Designing a nanobody against a nuclear transport factor 2 family protein from Aquimarina

Target sequence: MLGTGCNNQKEKQNFSIEKDQKSVMAILKILDNHTISTEDKMKVWVDDLVHMAPNQPLITDKMALIAHIDKEKEFGFADMKHEITEIHSYQEIVVMQGKVTGTFYPANTETSNTFSTKNLFVFRRIKNDSLKIWKVIFNMTS

Starting nanobody, numbered sequentially like the target: QVQLQESGGGLVQAGGSLRLSCAASGNIANLYLMGWYRQAPGKEREFVAAINTDGDTTYADSVKGRFTISRDNAKNTVYLQMNSLKPEDTAVYYCASIFNGYWGQGTQVTVSS

Co-folded model of the target and the binder:
């Protein structure tokens, strides 16, 4: 039986925890930056996404997510910082628990409001071991 | 889905007062940042005031000292008390659930000189 004595498990694994953490951090930096266009932000999502925001219906496609993000811009903009609290790599997905701290700037004003959330992300592995966001759920914590 | 319904608009003389109300579907204690925006004819919609779940308030400079935002979670309602109204305050006023991305339908406020 070929492979029964396979002691080289690194050669059979399709992922690296360190690479996954770096990939997730890069994706989160794109989400954090309000100056990145909605179109460019969509590049980090899979087409069959699930977006579960508080007090919202599920959003299950990119066109709906674009509309949601663009509607939020009608109110102002936010600078955010995602932080990873836990990350777990699996063969086909990466699961990340995190939080956001942020500052919302209402349109045409110098005043601001701080906010925070707790988040759970599921990333899907795609070609070349890269990751894209498949699912997210979050709730406001302040 | 959250639905927001404004009321309390109308015609008022300069120097007068109005109180706007915004009734929300569901429990507004779960709607974190609530606010008011306004839009005058031919202008962009602009921020007026916001109140978070802790009761912290923020105001646009043009309304500070004249307008007061408040919330009553038991009534699922957000209020805008508008005093010392000026003709420049004439606009459609919209209630907003800012972090949830919802607008009300708007209520007209007209301040005559």
């Amino acid at each position: 039986m070929l492979g029964t004595g396979c002691n080289n498990q690194k050669e059979k694994q399709n992922f690296s925890i360190e690479k996954d953490q770096k990939s997730v951090m890069a994706i989160l930096k794109i989400l954090d930056n309000h100056t990145i266009s909605t179109e460019d932000k969509m590049k980090v999502w899979v087409d069959d996404l699930v977006h579960m925001a508080p007090n919202q219906p599920l959003i299950t496609d990119k066109m709906a997510l674009i509309a949601h993000i663009d509607k939020e811009k009608e109110f102002g903009f936010a600078d955010m910082k995602h932080e990873i609290t836990e990350i777990h790599s699996y063969q086909e997905i990466v699961v990340m628990q995190g939080k956001v701290t942020g500052t919302f700037y209402p349109a045409n004003t110098e005043t601001s409001n701080t906010f925070s959330t707790k988040n759970l992300f599921v990333f899907r592995r795609i070609k070349n071991d890269s990751l894209k966001i498949w699912k997210v759920i979050f709730n406001m914590t302040s | 889905q959250v639905q927001l319904q404004e009321s309390g608009g109308g015609l008022v003389q300069a120097g007068g007062s109005l109180r706007l109300s915004c009734a929300a579907s569901g429990n507004i204690a779960n709607l974190y940042l609530m606010g008011w925006y306004r839009q005058a004819p031919g202008k962009e919609r602009e921020f007026v005031a916001a109140i978070n779940t802790d009761g912290d308030t923020t105001y646009a400079d043009s309304v500070k000292g004249r307008f007061t935002i408040s919330r009553d979670n038991a009534k699922n309602t957000v209020y805008l008390q508008m005093n010392s109204l000026k003709p420049e305050d004439t606009a459609v006023y919209y209630c907003a659930s800012i972090f949830n991305g919802y607008w009300g339908q708007g209520t007209q406020v007209t301040v005559s000189s």

All structures and binding effects described here come from computation rather than measurement.

In round 1, what happens when the nanobody takes N30Y and A96N? N30, in CDR1, makes a backbone hydrogen bond to target N55, and A96, in CDR3, rests against target F75. Result: The variant ranks far lower, and the starting design remains the parent, the best design so far. With no reliable binding pose, contacts cannot explain the loss, though a larger, polar residue may fit poorly against F75.

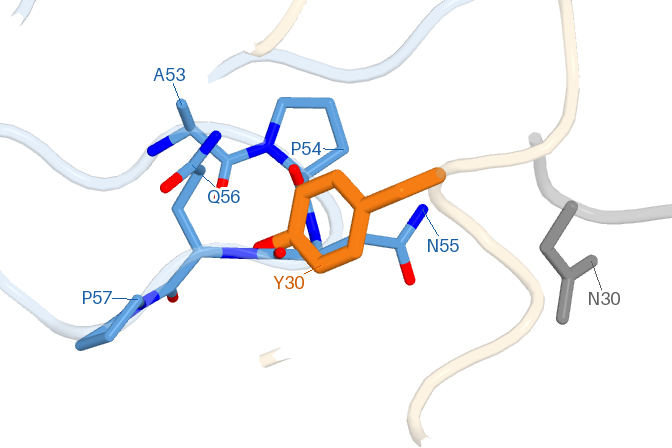
N30Y, laid onto the parent's pose, near target P54, N55 and Q56, with the old side chain gray, the new one orange and target residues blue. Dashes in these pictures mark polar contacts in a single prediction; the discussion ignores those that don't recur across predictions.

Round 2 pairs N30E with L33Y. How does the design fare without N30, bonded to target N55, and CDR1's L33, which lies against target F104 and N113? Result: The pair is expected to reduce affinity and is dropped. E30 keeps the bond, as a backbone interaction can, while Y33 retains N113 but loses F104. That lost hydrophobic contact is a plausible cause.

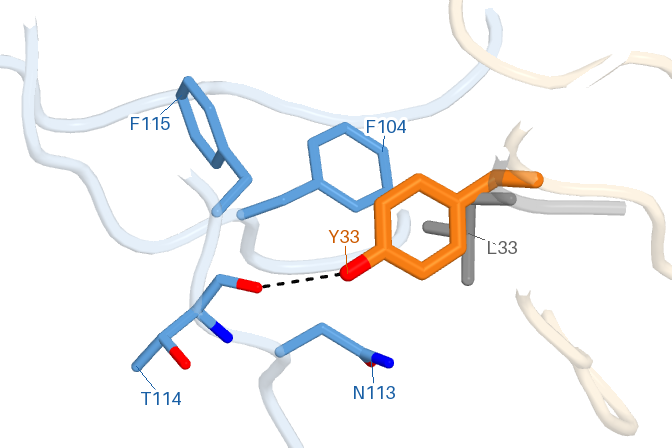
L33Y beside target F104, N113 and F115.

What about L33P with Y102R in round 3? The leucine meets target F104 and N113, and Y102, in CDR3, hydrogen-bonds to the backbone of target N55. Result: This variant comes out behind in the prediction. P33 only grazes target M140, and R102 only brushes target Q56 and F75. New contacts form elsewhere, but nanobody Y32, N100 and W103 each give up an interaction. Proline may distort CDR1, though arginine could share the blame.

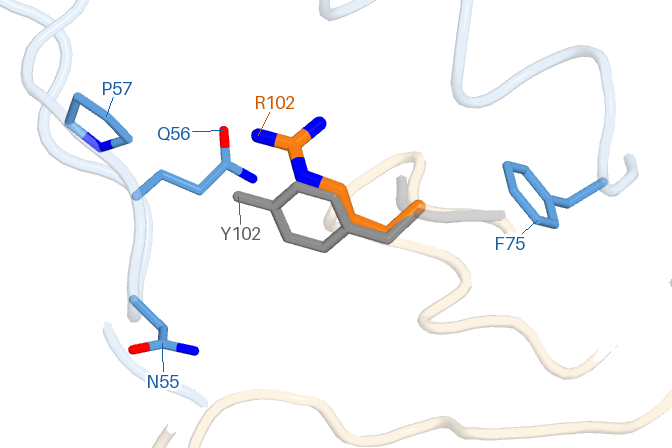
Y102R with target N55, Q56, P57 and F75.

Round 4 brings T58S and Y102M. What follows from changing CDR2's T58, which sits against target T111, along with the tyrosine bonded to target N55? Result: The variant ranks higher and becomes the parent. S58 keeps T111 and adds a hydrogen bond to target N113, perhaps because its hydroxyl turns more freely without the neighboring methyl group. M102 makes only a faint contact with target F75, so the tyrosine's bond appears dispensable. Neither substitution can be credited alone.

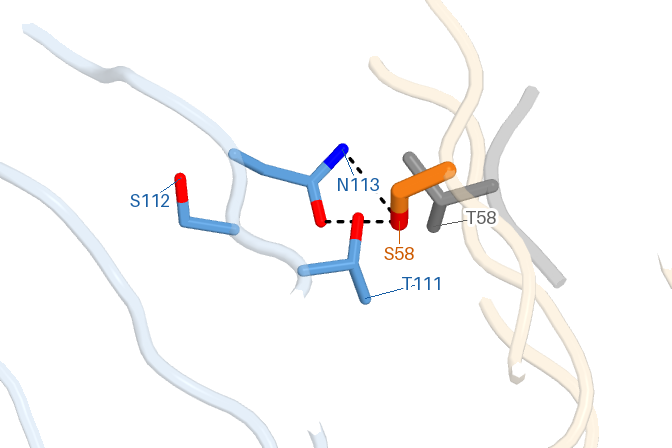
T58S next to target T111, S112 and N113.

How do N30H and N100V compare in round 5? N30 bonds to target N55 through its backbone, while N100, in CDR3, hydrogen-bonds to the backbone of target P54 and N55. Result: The calculation rates the two designs about equal, so the parent stays. H30 preserves the backbone bond, and V100 leans on target Q56. That new packing may offset the hydrogen bonds valine cannot make.

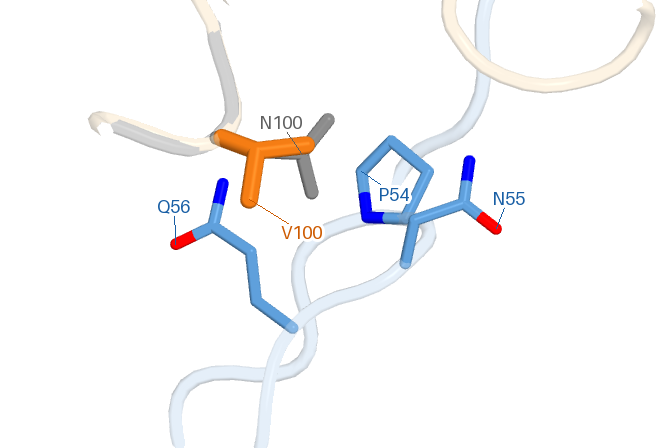
N100V beside target P54, N55 and Q56.

Round 6 changes CDR2 with T57I and S58E. What becomes of a site where T57 skims target N113, and S58 bonds to N113 while touching T111? Result: The calculation strongly disfavors the pair and finds no dependable pose. A long, charged glutamate may not fit where serine does, but this is an inference, and isoleucine may contribute.

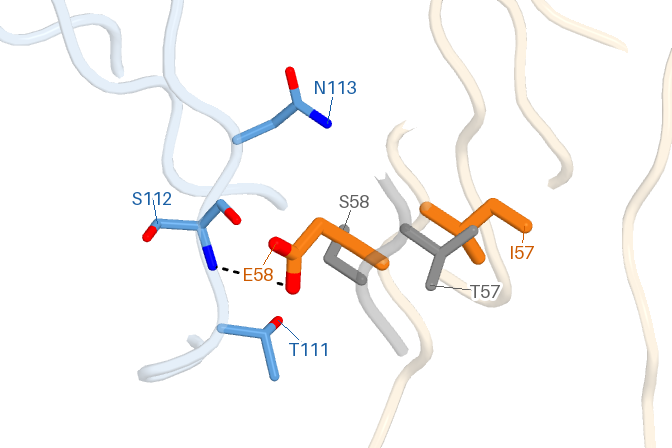
S58E and T57I near target T111, S112 and N113.

In round 7, what is the effect of Y32A and D54G? CDR1's Y32 contacts target P54 and M140, and CDR2's D54 lightly touches target S142. Result: The ranking is essentially unchanged, and the parent is kept. A32 still reaches M140, while G54 has no lasting contact. Nanobody N27 and N52 gain hydrogen bonds to target N55 and T114, respectively, which may compensate for the missing ring.

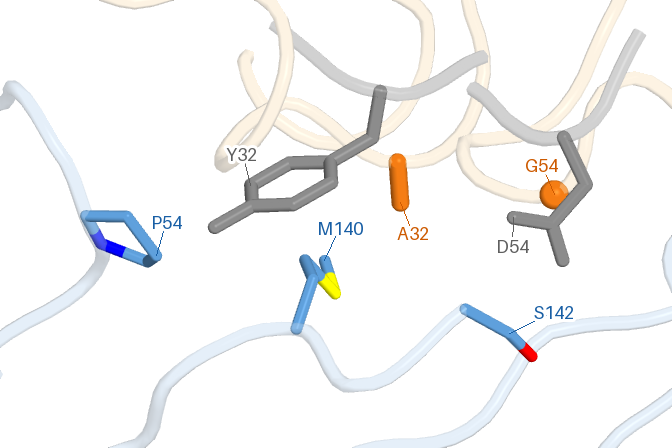
Y32A and D54G with target P54, M140 and S142.

Round 8 introduces D54H and S97Y. How do rings do in place of D54, at the edge of target S142, and CDR3's S97, at the edge of target F75? Result: They come out far behind in the prediction. H54 hydrogen-bonds to the S142 backbone and Y97 to target N55, so these contacts do not explain the loss. The extra bulk may strain the loops.

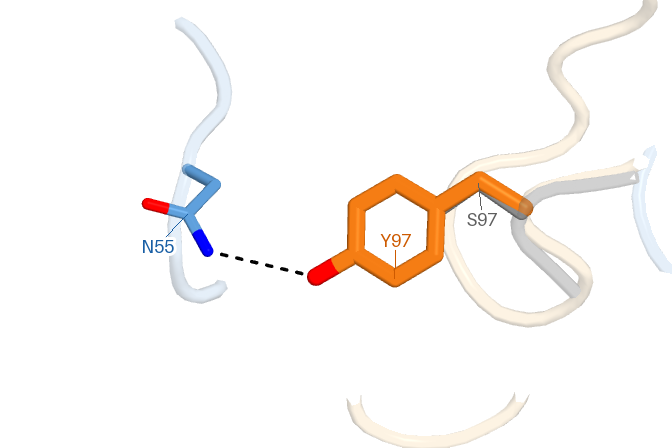
S97Y near target N55.

What do Y32F and S58R do in round 9? Y32 lies against target P54 and M140, and S58 engages target T111 and N113. Result: The variant ranks much lower, with no trustworthy pose. Since the design tolerates alanine at 32 in round 7, suspicion falls on arginine. Long side chains of either charge at 58 now accompany large setbacks, suggesting limited room.

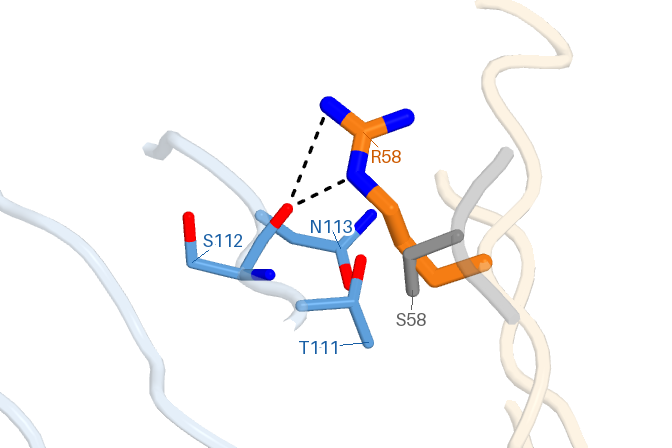
S58R beside target T111, S112 and N113.

Round 10 combines L31Q and G101D. What changes when CDR1 gives up the leucine resting on target N55, and CDR3 the glycine just reaching target K71 and F75? Result: The substitutions are expected to reduce affinity. Q31 hardly meets N55. D101 hydrogen-bonds to target H68 and contacts K71 and E72, but its negative charge sits close to that of E72. Repulsion there, along with nanobody N100's lost bond to target P54, may outweigh the gains.

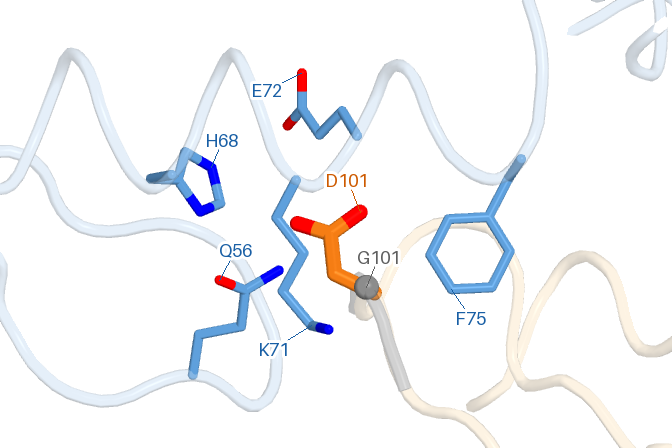
G101D among target H68, K71, E72 and F75.

And N52S with G101F, in round 11? N52, in CDR2, brushes target T114, while G101 has only slight contact with target K71 and F75. Result: The calculation favors this pair, and both substitutions enter the parent. S52 makes no steady contact, but F101 spreads across target H68, E72 and F75. An uncharged ring can cover this helix surface without repelling E72, making it the likelier contributor. CDR1 also rearranges, with N27 and A29 engaging target N55 as L31 lets go.

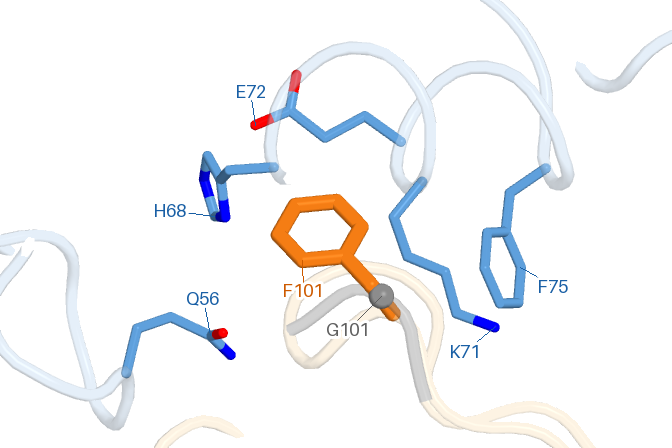
G101F among target H68, K71, E72 and F75.

Round 12 applies Y32N and S58G. How does the design respond to replacing Y32, now against target M140, and S58, against target T111 and bonded to N113? Result: It ranks lower. N32 has no persistent partner, and G58 keeps only a trace of the T111 contact. Glycine lacks the hydroxyl for N113, a likely cost. Nanobody Y59 gains a backbone bond to T111, but N27 and A29 lose target N55.

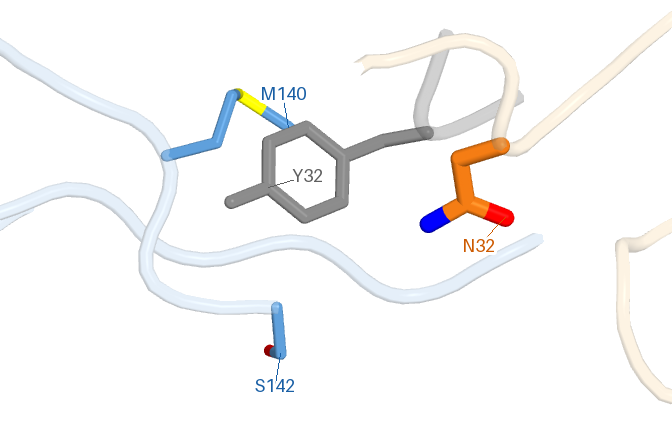
Y32N near target M140 and S142.

In round 13, where do L33I and N100Y lead? L33 touches target F104 and N113, and N100 hydrogen-bonds to target N55 and, through its backbone, Q56. Result: A large loss of affinity is predicted. I33 shifts to target F115. Y100 keeps the bonds and adds packing along target P54, N55 and Q56, yet nanobody N27 and A29 lose N55. The ring may crowd this loop, or isoleucine may sit poorly; the contacts do not settle which.

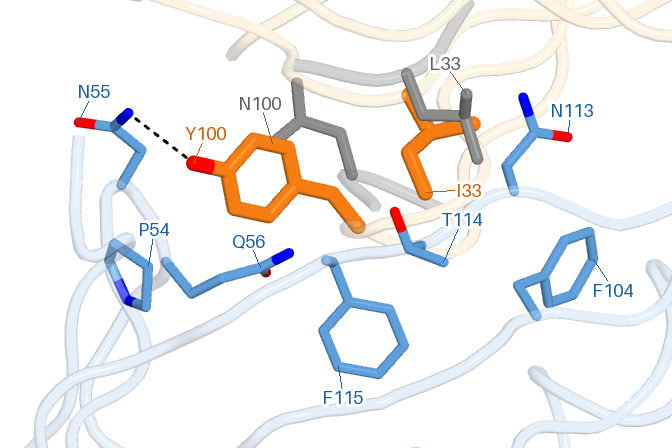
N100Y and L33I with target P54, N55, Q56, F104, N113 and F115.

Round 14 tries D54N and N100E. What comes of exchanging D54, currently without a steady target contact, and N100, bonded to target N55 and Q56? Result: The pair is expected to enhance affinity and is carried forward as the parent. Nanobody N54 just reaches target S142. E100 hydrogen-bonds to N55 and lies along N55 and Q56, so its flexible chain may supply both packing and a polar tip. Nanobody N30 and L31 take over N55 from N27 and A29, and framework E44 bonds to target N108, so the gain may be shared.

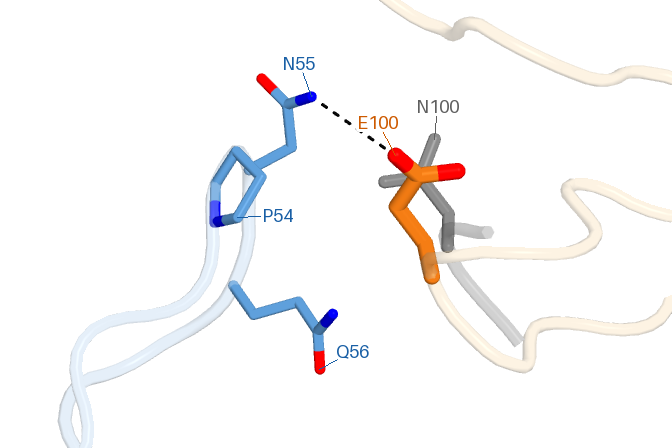
N100E beside target P54, N55 and Q56.

How do A96L and I98L fare in round 15? Both CDR3 residues contact target F75, and I98 also meets target F104. Result: The variant falls far behind in the prediction. L96 still touches F75, but L98 leaves it, contacting F104 and P106. Framework Y37 also abandons F75 for target A107. Extra bulk at 96 may push apart the cluster around F75.

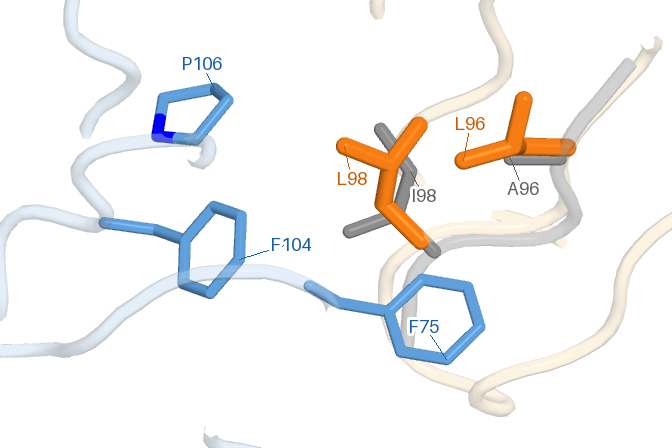
I98L and A96L with target F75, F104 and P106.

Round 16 makes S97I and F101Y. What happens when S97, grazing target F75, and F101, covering target H68, K71, E72 and F75, both grow? Result: The calculation disfavors the change. I97 remains marginal, while Y101 keeps the ring's contacts and adds a hydrogen bond to E72. However, nanobody E44 and F99 lose their bonds to target N108 and Q56, respectively. As in round 8, enlarging 97 may disturb CDR3.

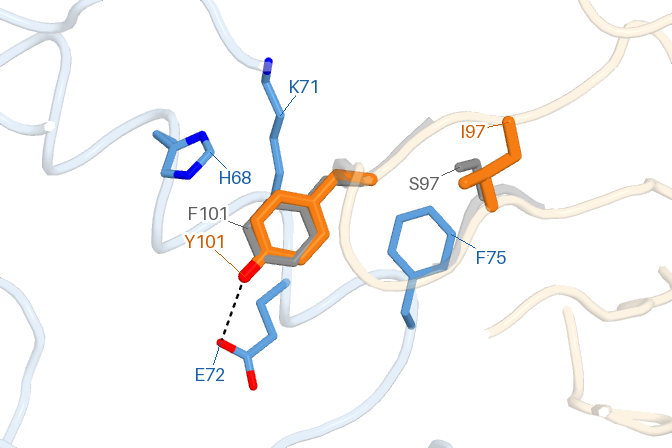
F101Y and S97I near target H68, K71, E72 and F75.

In round 17, what is the outcome of L33A and A96T? L33 now rests on target N113, and A96 on target F75. Result: The design ranks far lower. A33 loses steady contact. T96 stays on F75, but nanobody I98 slips off it, F99 loses target F104, and Y32 loses its bond to target T114. Removing bulk at 33 while adding it at 96 probably unsettles the hydrophobic center.

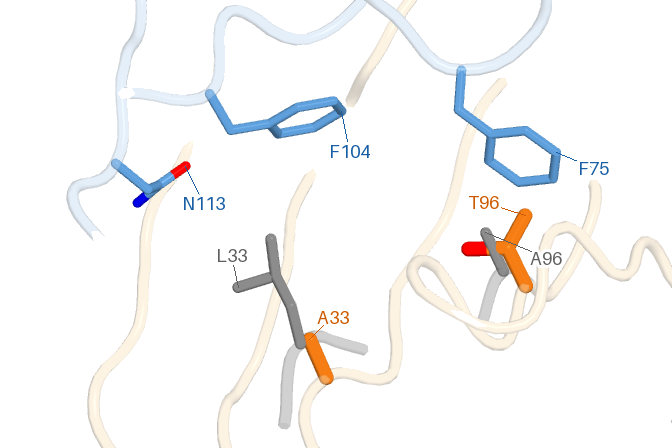
A96T and L33A with target F75, F104 and N113.

Round 18 pairs L33I with Y59M. What follows from replacing L33, against target N113, and CDR2's Y59, which lightly touches target T111? Result: The variant comes out behind in the prediction. Both new residues keep those contacts, and nanobody A29 and S52 gain bonds, but framework E44, R45 and F47 lose hydrogen bonds to target N108 and A107. A small shift in how the nanobody sits may be responsible.

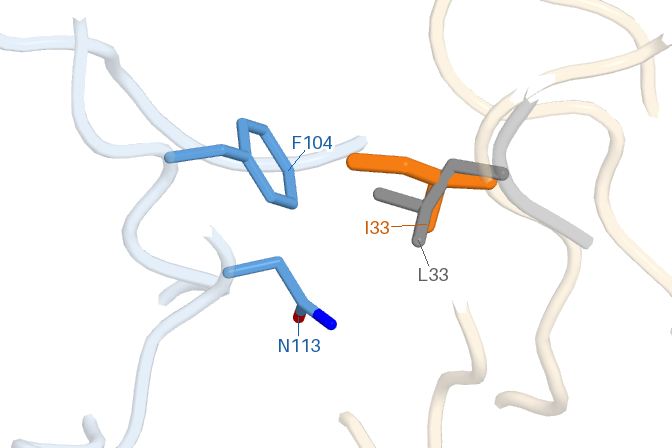
L33I beside target F104 and N113.

The best design overall is the round 14 parent, carrying N52S, D54N, T58S, N100E, G101F and Y102M. It ranks far higher than the start and has a confidently predicted interface.

Final nanobody: QVQLQESGGGLVQAGGSLRLSCAASGNIANLYLMGWYRQAPGKEREFVAAISTNGDTSYADSVKGRFTISRDNAKNTVYLQMNSLKPEDTAVYYCASIFEFMWGQGTQVTVSS

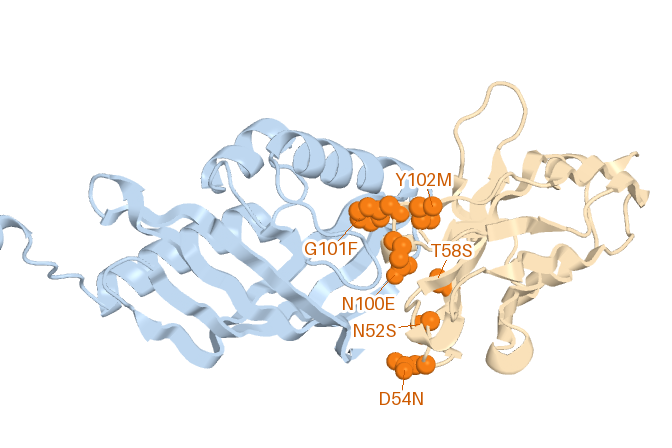
The final complex, with the target pale blue, the nanobody pale orange and side chains that differ from the start as orange spheres.

What does this target want from a binder? The predictions favor a hydrophobic center, with nanobody Y37, A96, I98 and W103 around target F75, and I98 and F99 covering F104. Phenylalanine at nanobody position 101 extends this over the helix from H68 to F75. Around the center, they favor a small hydroxyl at 58 for target N113, and glutamate at 100 with the CDR1 backbone for target N55. Nanobody Y32 lies against target F115, M140 and S142, while framework E44, R45 and F47 hold the target loop around N108.

The predictions disfavor enlarging nanobody A96 or S97, replacing L33, long charged side chains at 58, and a negative charge at 101 beside target E72. Every substitution comes with a partner, so these preferences are inferences, and an added hydrogen bond alone does not guarantee a higher rank.